Binder design review: a TonB-dependent receptor from Niastella koreensis

Target sequence, possibly one domain of the receptor: MPAKWSFLTSLSKEFTPLFSGNMTLVYSPQVNLFIVYPSFKYNLLSNLDADLVWQSFFLELANRFQATTHQVFIRLKWNF

Starting design, an 85-residue minibinder: HHHLGHHQFTIFFQAPIKAAKALRKVNRENQQMDREMQREMDEMAREAAEEGEEAAEEAERKEDAMWKAFIRKSTAKLIAALLNQ

Predicted starting complex, target first:
């Protein structure tokens, strides 16, 4: 892997016993890449769990700010 | 409920601001990885249902690990695509 610098900051918090989240920021200055990476876990019901992950990517390329790209992942688990 | 109704449902969206060939490839790879992950999870869930509560809890831990691994793989592929365009 090329010798590139990346800075990673991550913060997790349990807002309630049924709802928690994480926020991760990744910045790689050598390639001008910045990622905002929030994720959430919900216990919606005693038998229903949800996970949400949202990723937003920011990249500057060719001396110009590139448009962002987003990826969103949702998982539902239902036990009945 | 007797572990007969264990269902897991994944929804994936990718919204590129600009349509790039490399990003479309990442989207196709994510869809393939998701289908493979769901098949493996379904097989684990069926096998665990036949074996009991301890097997079901183990399968749930493995499902969580597979979900996180899927996210990591998708993230890495997107980063590589963005840096190589």
């Amino acid at each position: 892997m090329p010798a590139k610098w990346s800075f990673l900051t991550s913060l997790s918090k349990e807002f309630t016993p049924l709802f928690s989240g994480n926020m991760t920021l990744v910045y790689s200055p050598q390639v001008n890449l910045f990622i905002v990476y929030p994720s959430f876990k919900y216990n919606l019901l005693s038998n229903l769990d949800a996970d949400l992950v949202w990723q937003s990517f920011f990249l500057e390329l060719a001396n110009r700010f590139q448009a962002t790209t987003h990826q969103v992942f949702i998982r539902l688990k239902w036990n009945f | 409920h007797h572990h007969l109704g264990h269902h897991q449902f994944t929804i994936f969206f990718q919204a590129p601001i600009k349509a790039a060939k490399a990003l479309r490839k990442v989207n196709r790879e994510n869809q393939q990885m998701d289908r493979e992950m769901q098949r493996e999870m379904d097989e684990m869930a069926r096998e665990a249902a036949e074996e009991g509560e301890e097997a079901a809890e183990e399968a749930e831990r493995k499902e969580d690990a597979m979900w996180k691994a899927f996210i990591r793989k998708s993230t890495a592929k997107l980063i590589a695509a963005l840096l190589n365009q």

The site lay on the target's β-strands. The binder's strand paired backbone to backbone with target residues H70 to F80, while its second helix crossed the sheet from target R75 and K77, over F73 and F57, to L33 and V31. All structures and outcomes here were computed, not measured experimentally.

Round 1. Following F to V at position 13, I to F at 17 and L to F at 23, the binder was predicted to bind about as tightly as the start, which remained the running best. V13 kept the backbone hydrogen bond to target V72, a bond needing no particular side chain. Loop residue F17 still lay against target A67 and T68, though without the backbone bond. Position 23 had little contact to lose.

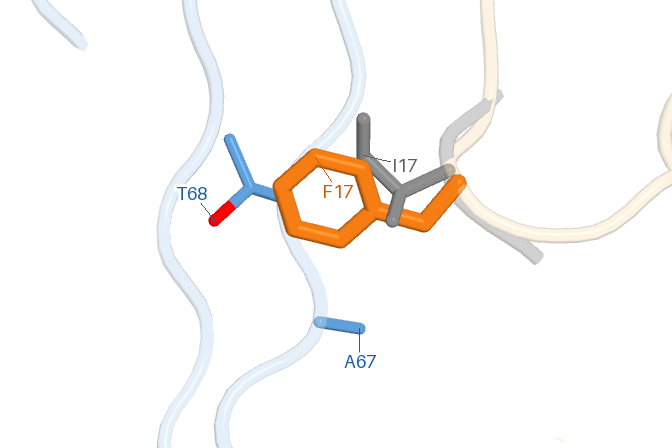
I to F at binder position 17 beside target A67 and T68, with the old side chain gray, the new one orange and target residues blue. Throughout, dashed lines are the polar contacts of just the one model drawn; the text counts only contacts that most of the models share.

Round 2. Carrying H to Q at position 6 and F to Y at 12, the modelled complex appeared more stable, and this design became the running best. Q6 hydrogen-bonded to target N79 as histidine had. Y12 kept the ring against target Q71 and F73 and added a hydrogen bond to Q71. Its hydroxyl plausibly explained the gain, though it was not tested alone.

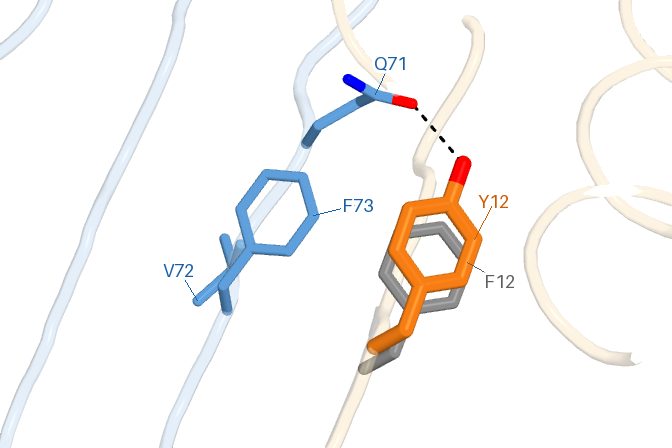
F to Y at binder position 12, with target Q71, V72 and F73.

Round 3. The computed effect of G to V at position 5, Q to L at 8 and I to V at 11 was negative for binding. Positions 5 and 11 lost their backbone bonds to target F80 and I74, and L8 left target K77, where glutamine had rested. The strand pairing seemed to loosen, but no single edit could be blamed.

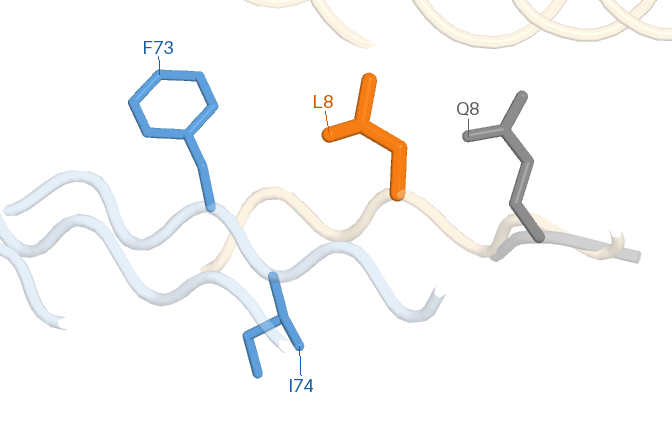
Q to L at binder position 8 near target F73 and I74, with the old binder laid onto the new pose.

Round 4. After Q to H at position 6, F to L at 9 and L to N at 78, predicted binding was reduced. The strand slipped out of register, with position 9 pairing with target W78 instead of L76. On the helix, the smaller, polar N78 hydrogen-bonded to target Q71 and still touched F57, but gave up leucine's packing against T69 and Q71.

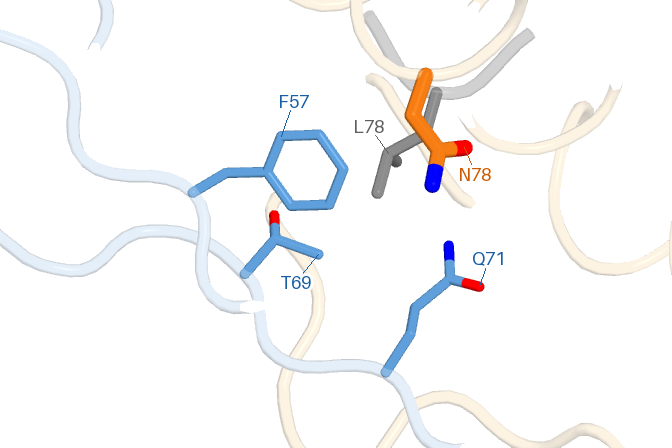
L to N at binder position 78, with target F57, T69 and Q71.

Round 5. With K to E at position 21 and V to A at 26, the binder was expected to bind far less tightly, and no reliable complex emerged. Neither first-helix residue had been in steady contact with the target, so contacts did not explain the loss.

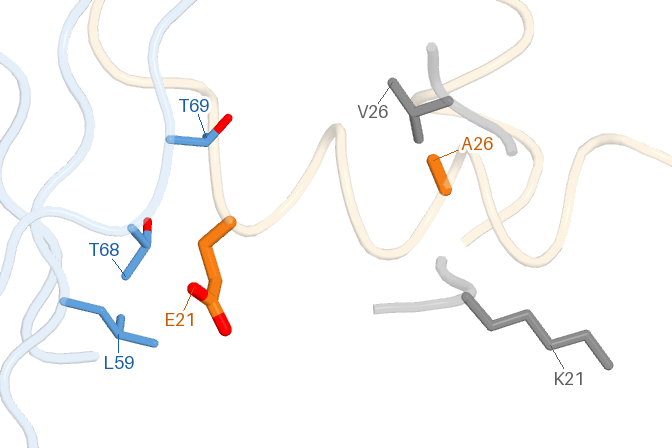
V to A at binder position 26 and K to E at 21, laid onto the earlier pose with target L59, T68 and T69.

Round 6. Carrying A to K at position 15 and K to H at 18, the modelled complex appeared about as stable as the running best, which was kept. K15 lost alanine's backbone bonds to target T69 and H70, while H18 settled against target Q66. The two effects may have cancelled.

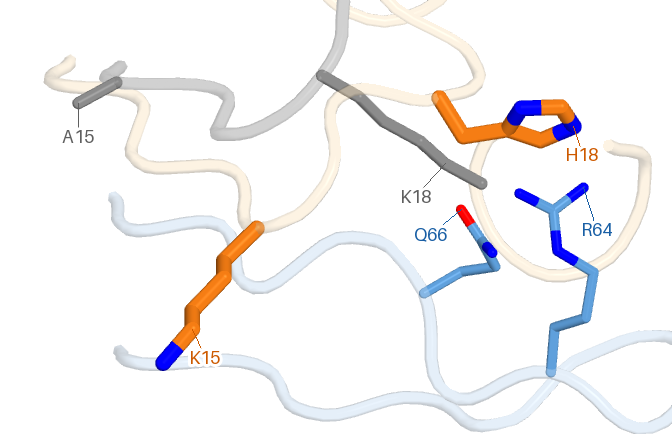
A to K at binder position 15 and K to H at 18 near target R64 and Q66, with the old binder laid onto the new pose.

Round 7. For K to R at position 18 and L to R at 82, the computed outcome was strongly negative for binding. No dependable pose remained to inspect. K18 had only grazed the target, whereas L82 had rested on target F57 and T69. A charge on that largely nonpolar surface could be costly, although R18 may also have contributed.

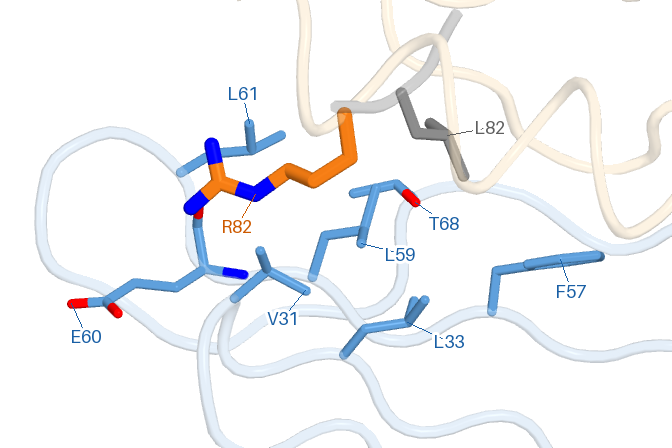
L to R at binder position 82, with target V31, L33, F57 and L59 among the residues drawn.

Round 8. Predicted binding after Q to H at position 6, V to A at 26 and E to Q at 63 improved, making this the running best. The restored H6 packed against target N79 in place of hydrogen-bonding to it. A26 and Q63 made no lasting contact, but binder F9 gained packing on target W78, and binder L23 on target T69. The benefit may have been indirect and could not be assigned to one edit. Tolerance of A26 here made E21 the likelier cause of the loss in round 5.

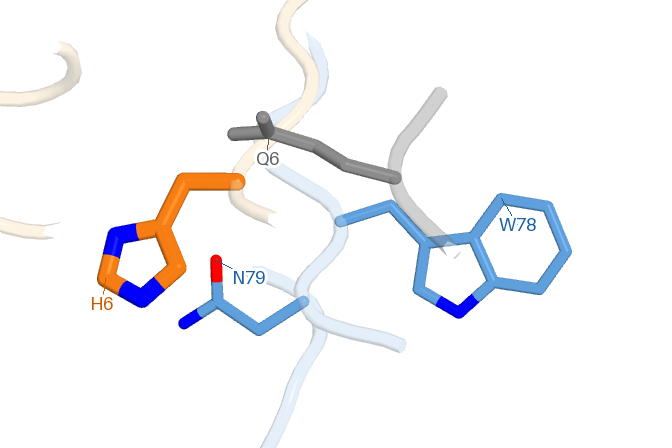
Q to H at binder position 6 near target W78 and N79, with the old binder laid onto the new pose.

Round 9. Following Y to I at position 12 and I to W at 17, the binder was predicted to bind less tightly. I12 still touched target F73 but lost the hydrogen bond and packing with Q71. W17 came away from target A67 and T68. Since phenylalanine had been tolerated at 17, tryptophan may have exceeded the room available.

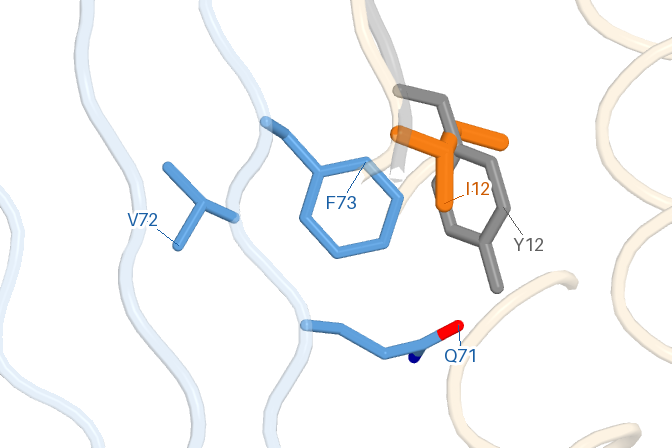
Y to I at binder position 12, with target Q71, V72 and F73.

Round 10. Carrying Q to V at position 8, D to E at 64 and L to F at 82, the modelled complex appeared far less stable. V8 could not make glutamine's hydrogen bond to target R75. The longer E64 kept the salt bridge to R75 but traded target K77 for K41, approaching the like charge of target D51. F82 spread onto target L33 and L59, yet that wider contact did not rescue the design.

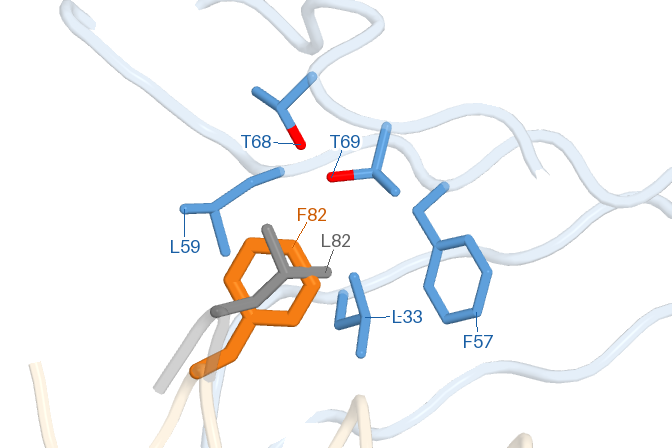
L to F at binder position 82, with target L33, F57, L59, T68 and T69.

Round 11. The computed effect of K to R at position 18 and E to M at 60 was sharply negative for binding. Uncharged M60 lost the salt bridge to target K77. The strand register shifted, with R18 taking up backbone bonds to target T69 and H70. Both designs containing R18 fared badly, though neither isolated it.

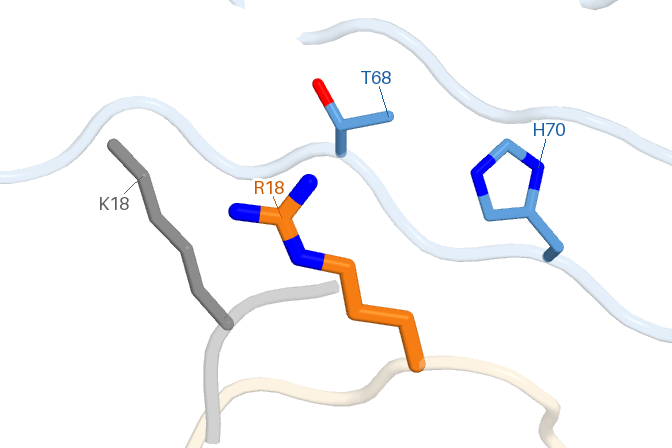
K to R at binder position 18 near target T68 and H70, with the old binder laid onto the new pose.

Round 12. After H to P at position 6, Q to D at 14 and P to A at 16, predicted binding fell steeply. P6 left target N79, binder G5 lost its backbone bond to target F80, and binder Q8 its hydrogen bond to target R75. Proline lacks a backbone NH and suits strands poorly, so it may have frayed this end. Positions 14 and 16 only brushed the target before and after.

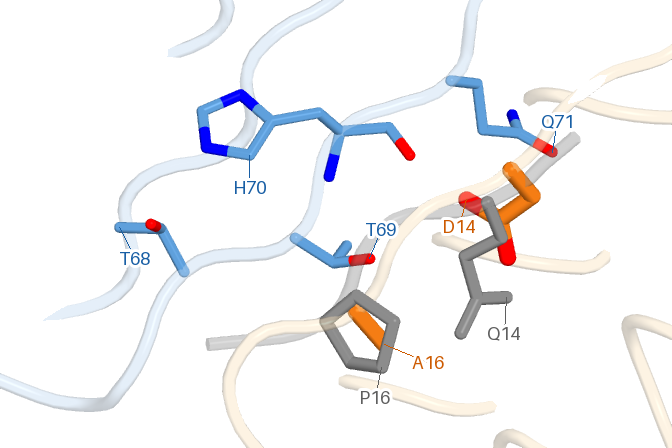
Q to D at binder position 14 and P to A at 16, with target T68, T69, H70 and Q71.

Round 13. Following E to D at position 60 and D to E at 64, the binder was expected to bind less tightly. D60 preserved the salt bridge to target K77, but E64 again swapped K77 for K41 and neared target D51. With the charges unchanged, side-chain length seemed to matter, most plausibly at 64.

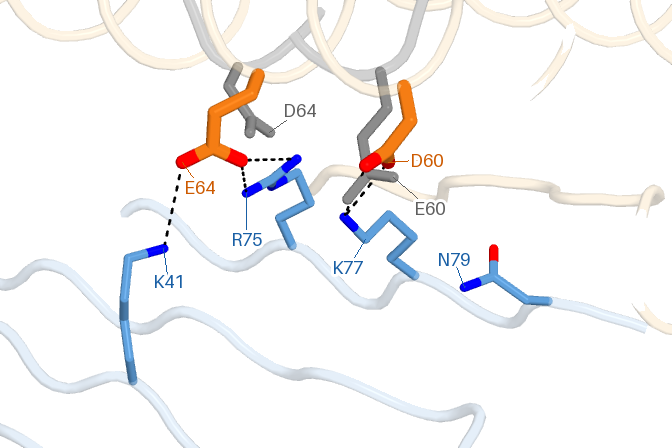
D to E at binder position 64 and E to D at 60, with target K41, R75, K77 and N79.

Round 14. Carrying I to N at position 71, S to T at 74 and L to F at 83, the modelled complex appeared much less stable, and its pose was uncertain. Binder I71 had covered target V53 and F73, S74 had touched F73, and L83 had met target V31. A polar amide at 71 or a bulkier ring at 83 could have upset that nonpolar fit.

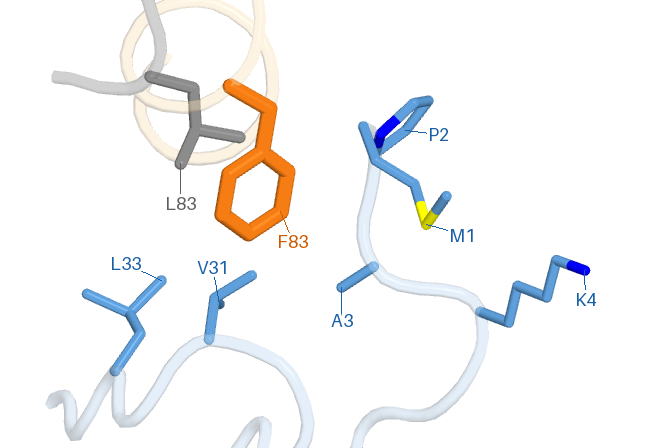
L to F at binder position 83, with target V31, L33 and M1 to K4.

Round 15. For W to H at position 67, T to Y at 75 and L to N at 78, the computed outcome was heavily negative for binding. Tryptophan had spanned target D51, V53, F73 and R75, while the smaller H67 reached only R75. Y75 gained contact with target I35 but lost the hydrogen bond to target Q55. N78 again bonded to target Q71 and left T69, suggesting that this bond was a poor trade for leucine's packing.

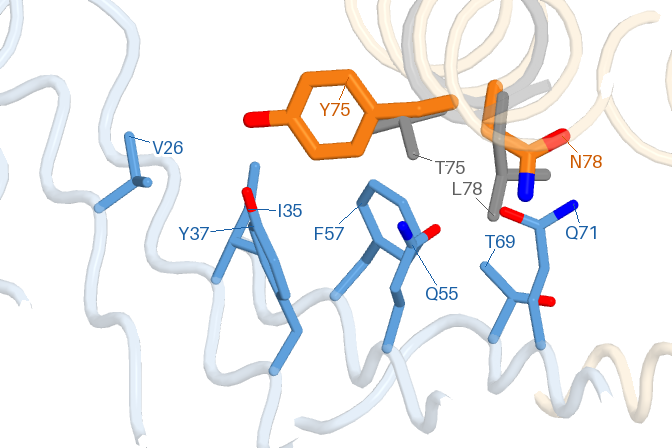
T to Y at binder position 75 and L to N at 78, with target I35, Q55, F57, T69 and Q71 among the residues drawn.

Round 16. Predicted binding after L to A at position 4 and S to T at 74 was essentially unchanged, and the running best stood. A4 lost the backbone bond and packing with target F80 at little apparent cost. T74 sat against target F73 as serine had, making it an unlikely cause of the loss in round 14.

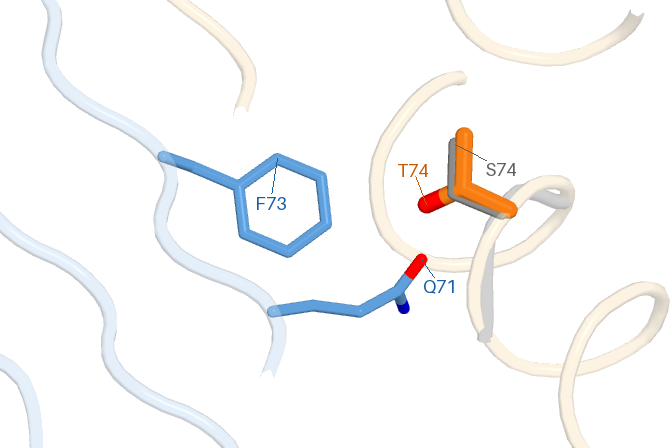
S to T at binder position 74, with target Q71 and F73.

Round 17. Following Q to F at position 8, W to Y at 67 and L to T at 82, the binder was predicted to bind far less tightly. F8 lay against target R75 without the hydrogen bond. Y67, like histidine earlier, retained only R75, suggesting that the site needed tryptophan's broad ring. T82 moved from target F57 and T69 to L33 and L59.

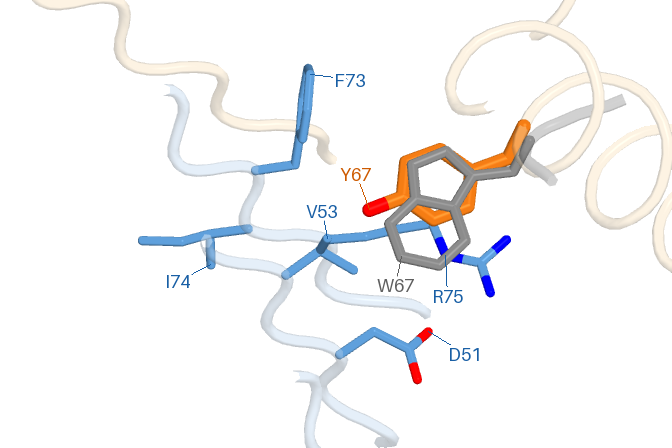
W to Y at binder position 67, with target D51, V53, F73, I74 and R75.

The best design overall came from round 8. It differed from the start by Y12, A26 and Q63, and was predicted to bind far better, with a confidently modelled interface.

Final design: HHHLGHHQFTIYFQAPIKAAKALRKANRENQQMDREMQREMDEMAREAAEEGEEAAEEAERKQDAMWKAFIRKSTAKLIAALLNQ

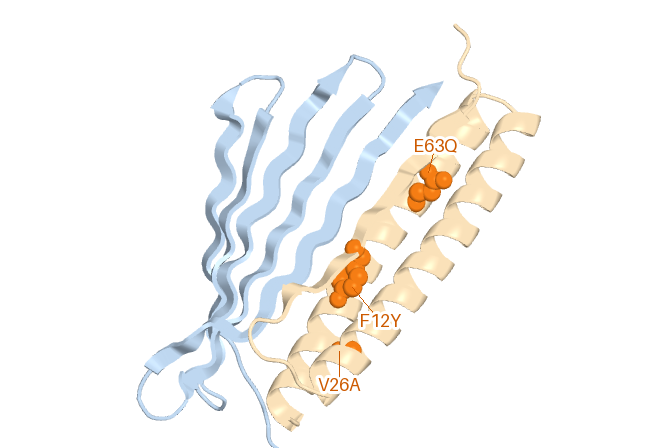
The final complex, with the target pale blue, the binder pale orange and side chains that differ from the start as orange spheres.

The predictions favored a binder strand held in register along target H70 to F80, with Q8 hydrogen-bonding to target R75 and Y12 supplying both a ring for target F73 and a hydroxyl for Q71. On the helix they favored acids facing target R75 and K77, with the short aspartate at binder position 64, and a broad W67 over target V53 and F73. Aliphatic side chains at binder positions 71, 78, 79, 82 and 83 covered the nonpolar surface from target F73 through F57 to V31, with T75 hydrogen-bonding to target Q55. Binder positions 4, 13 and 74 tolerated the edits tried.

The predictions disfavored designs with proline at binder position 6, nonpolar residues at 8, arginine at 18, glutamate at 21 or 64, loss of the acid at 60, smaller rings at 67, asparagine at 71 or 78, or any tested replacement of L82. Because every round combined edits, these remained inferences, best supported where the same loss of contact recurred.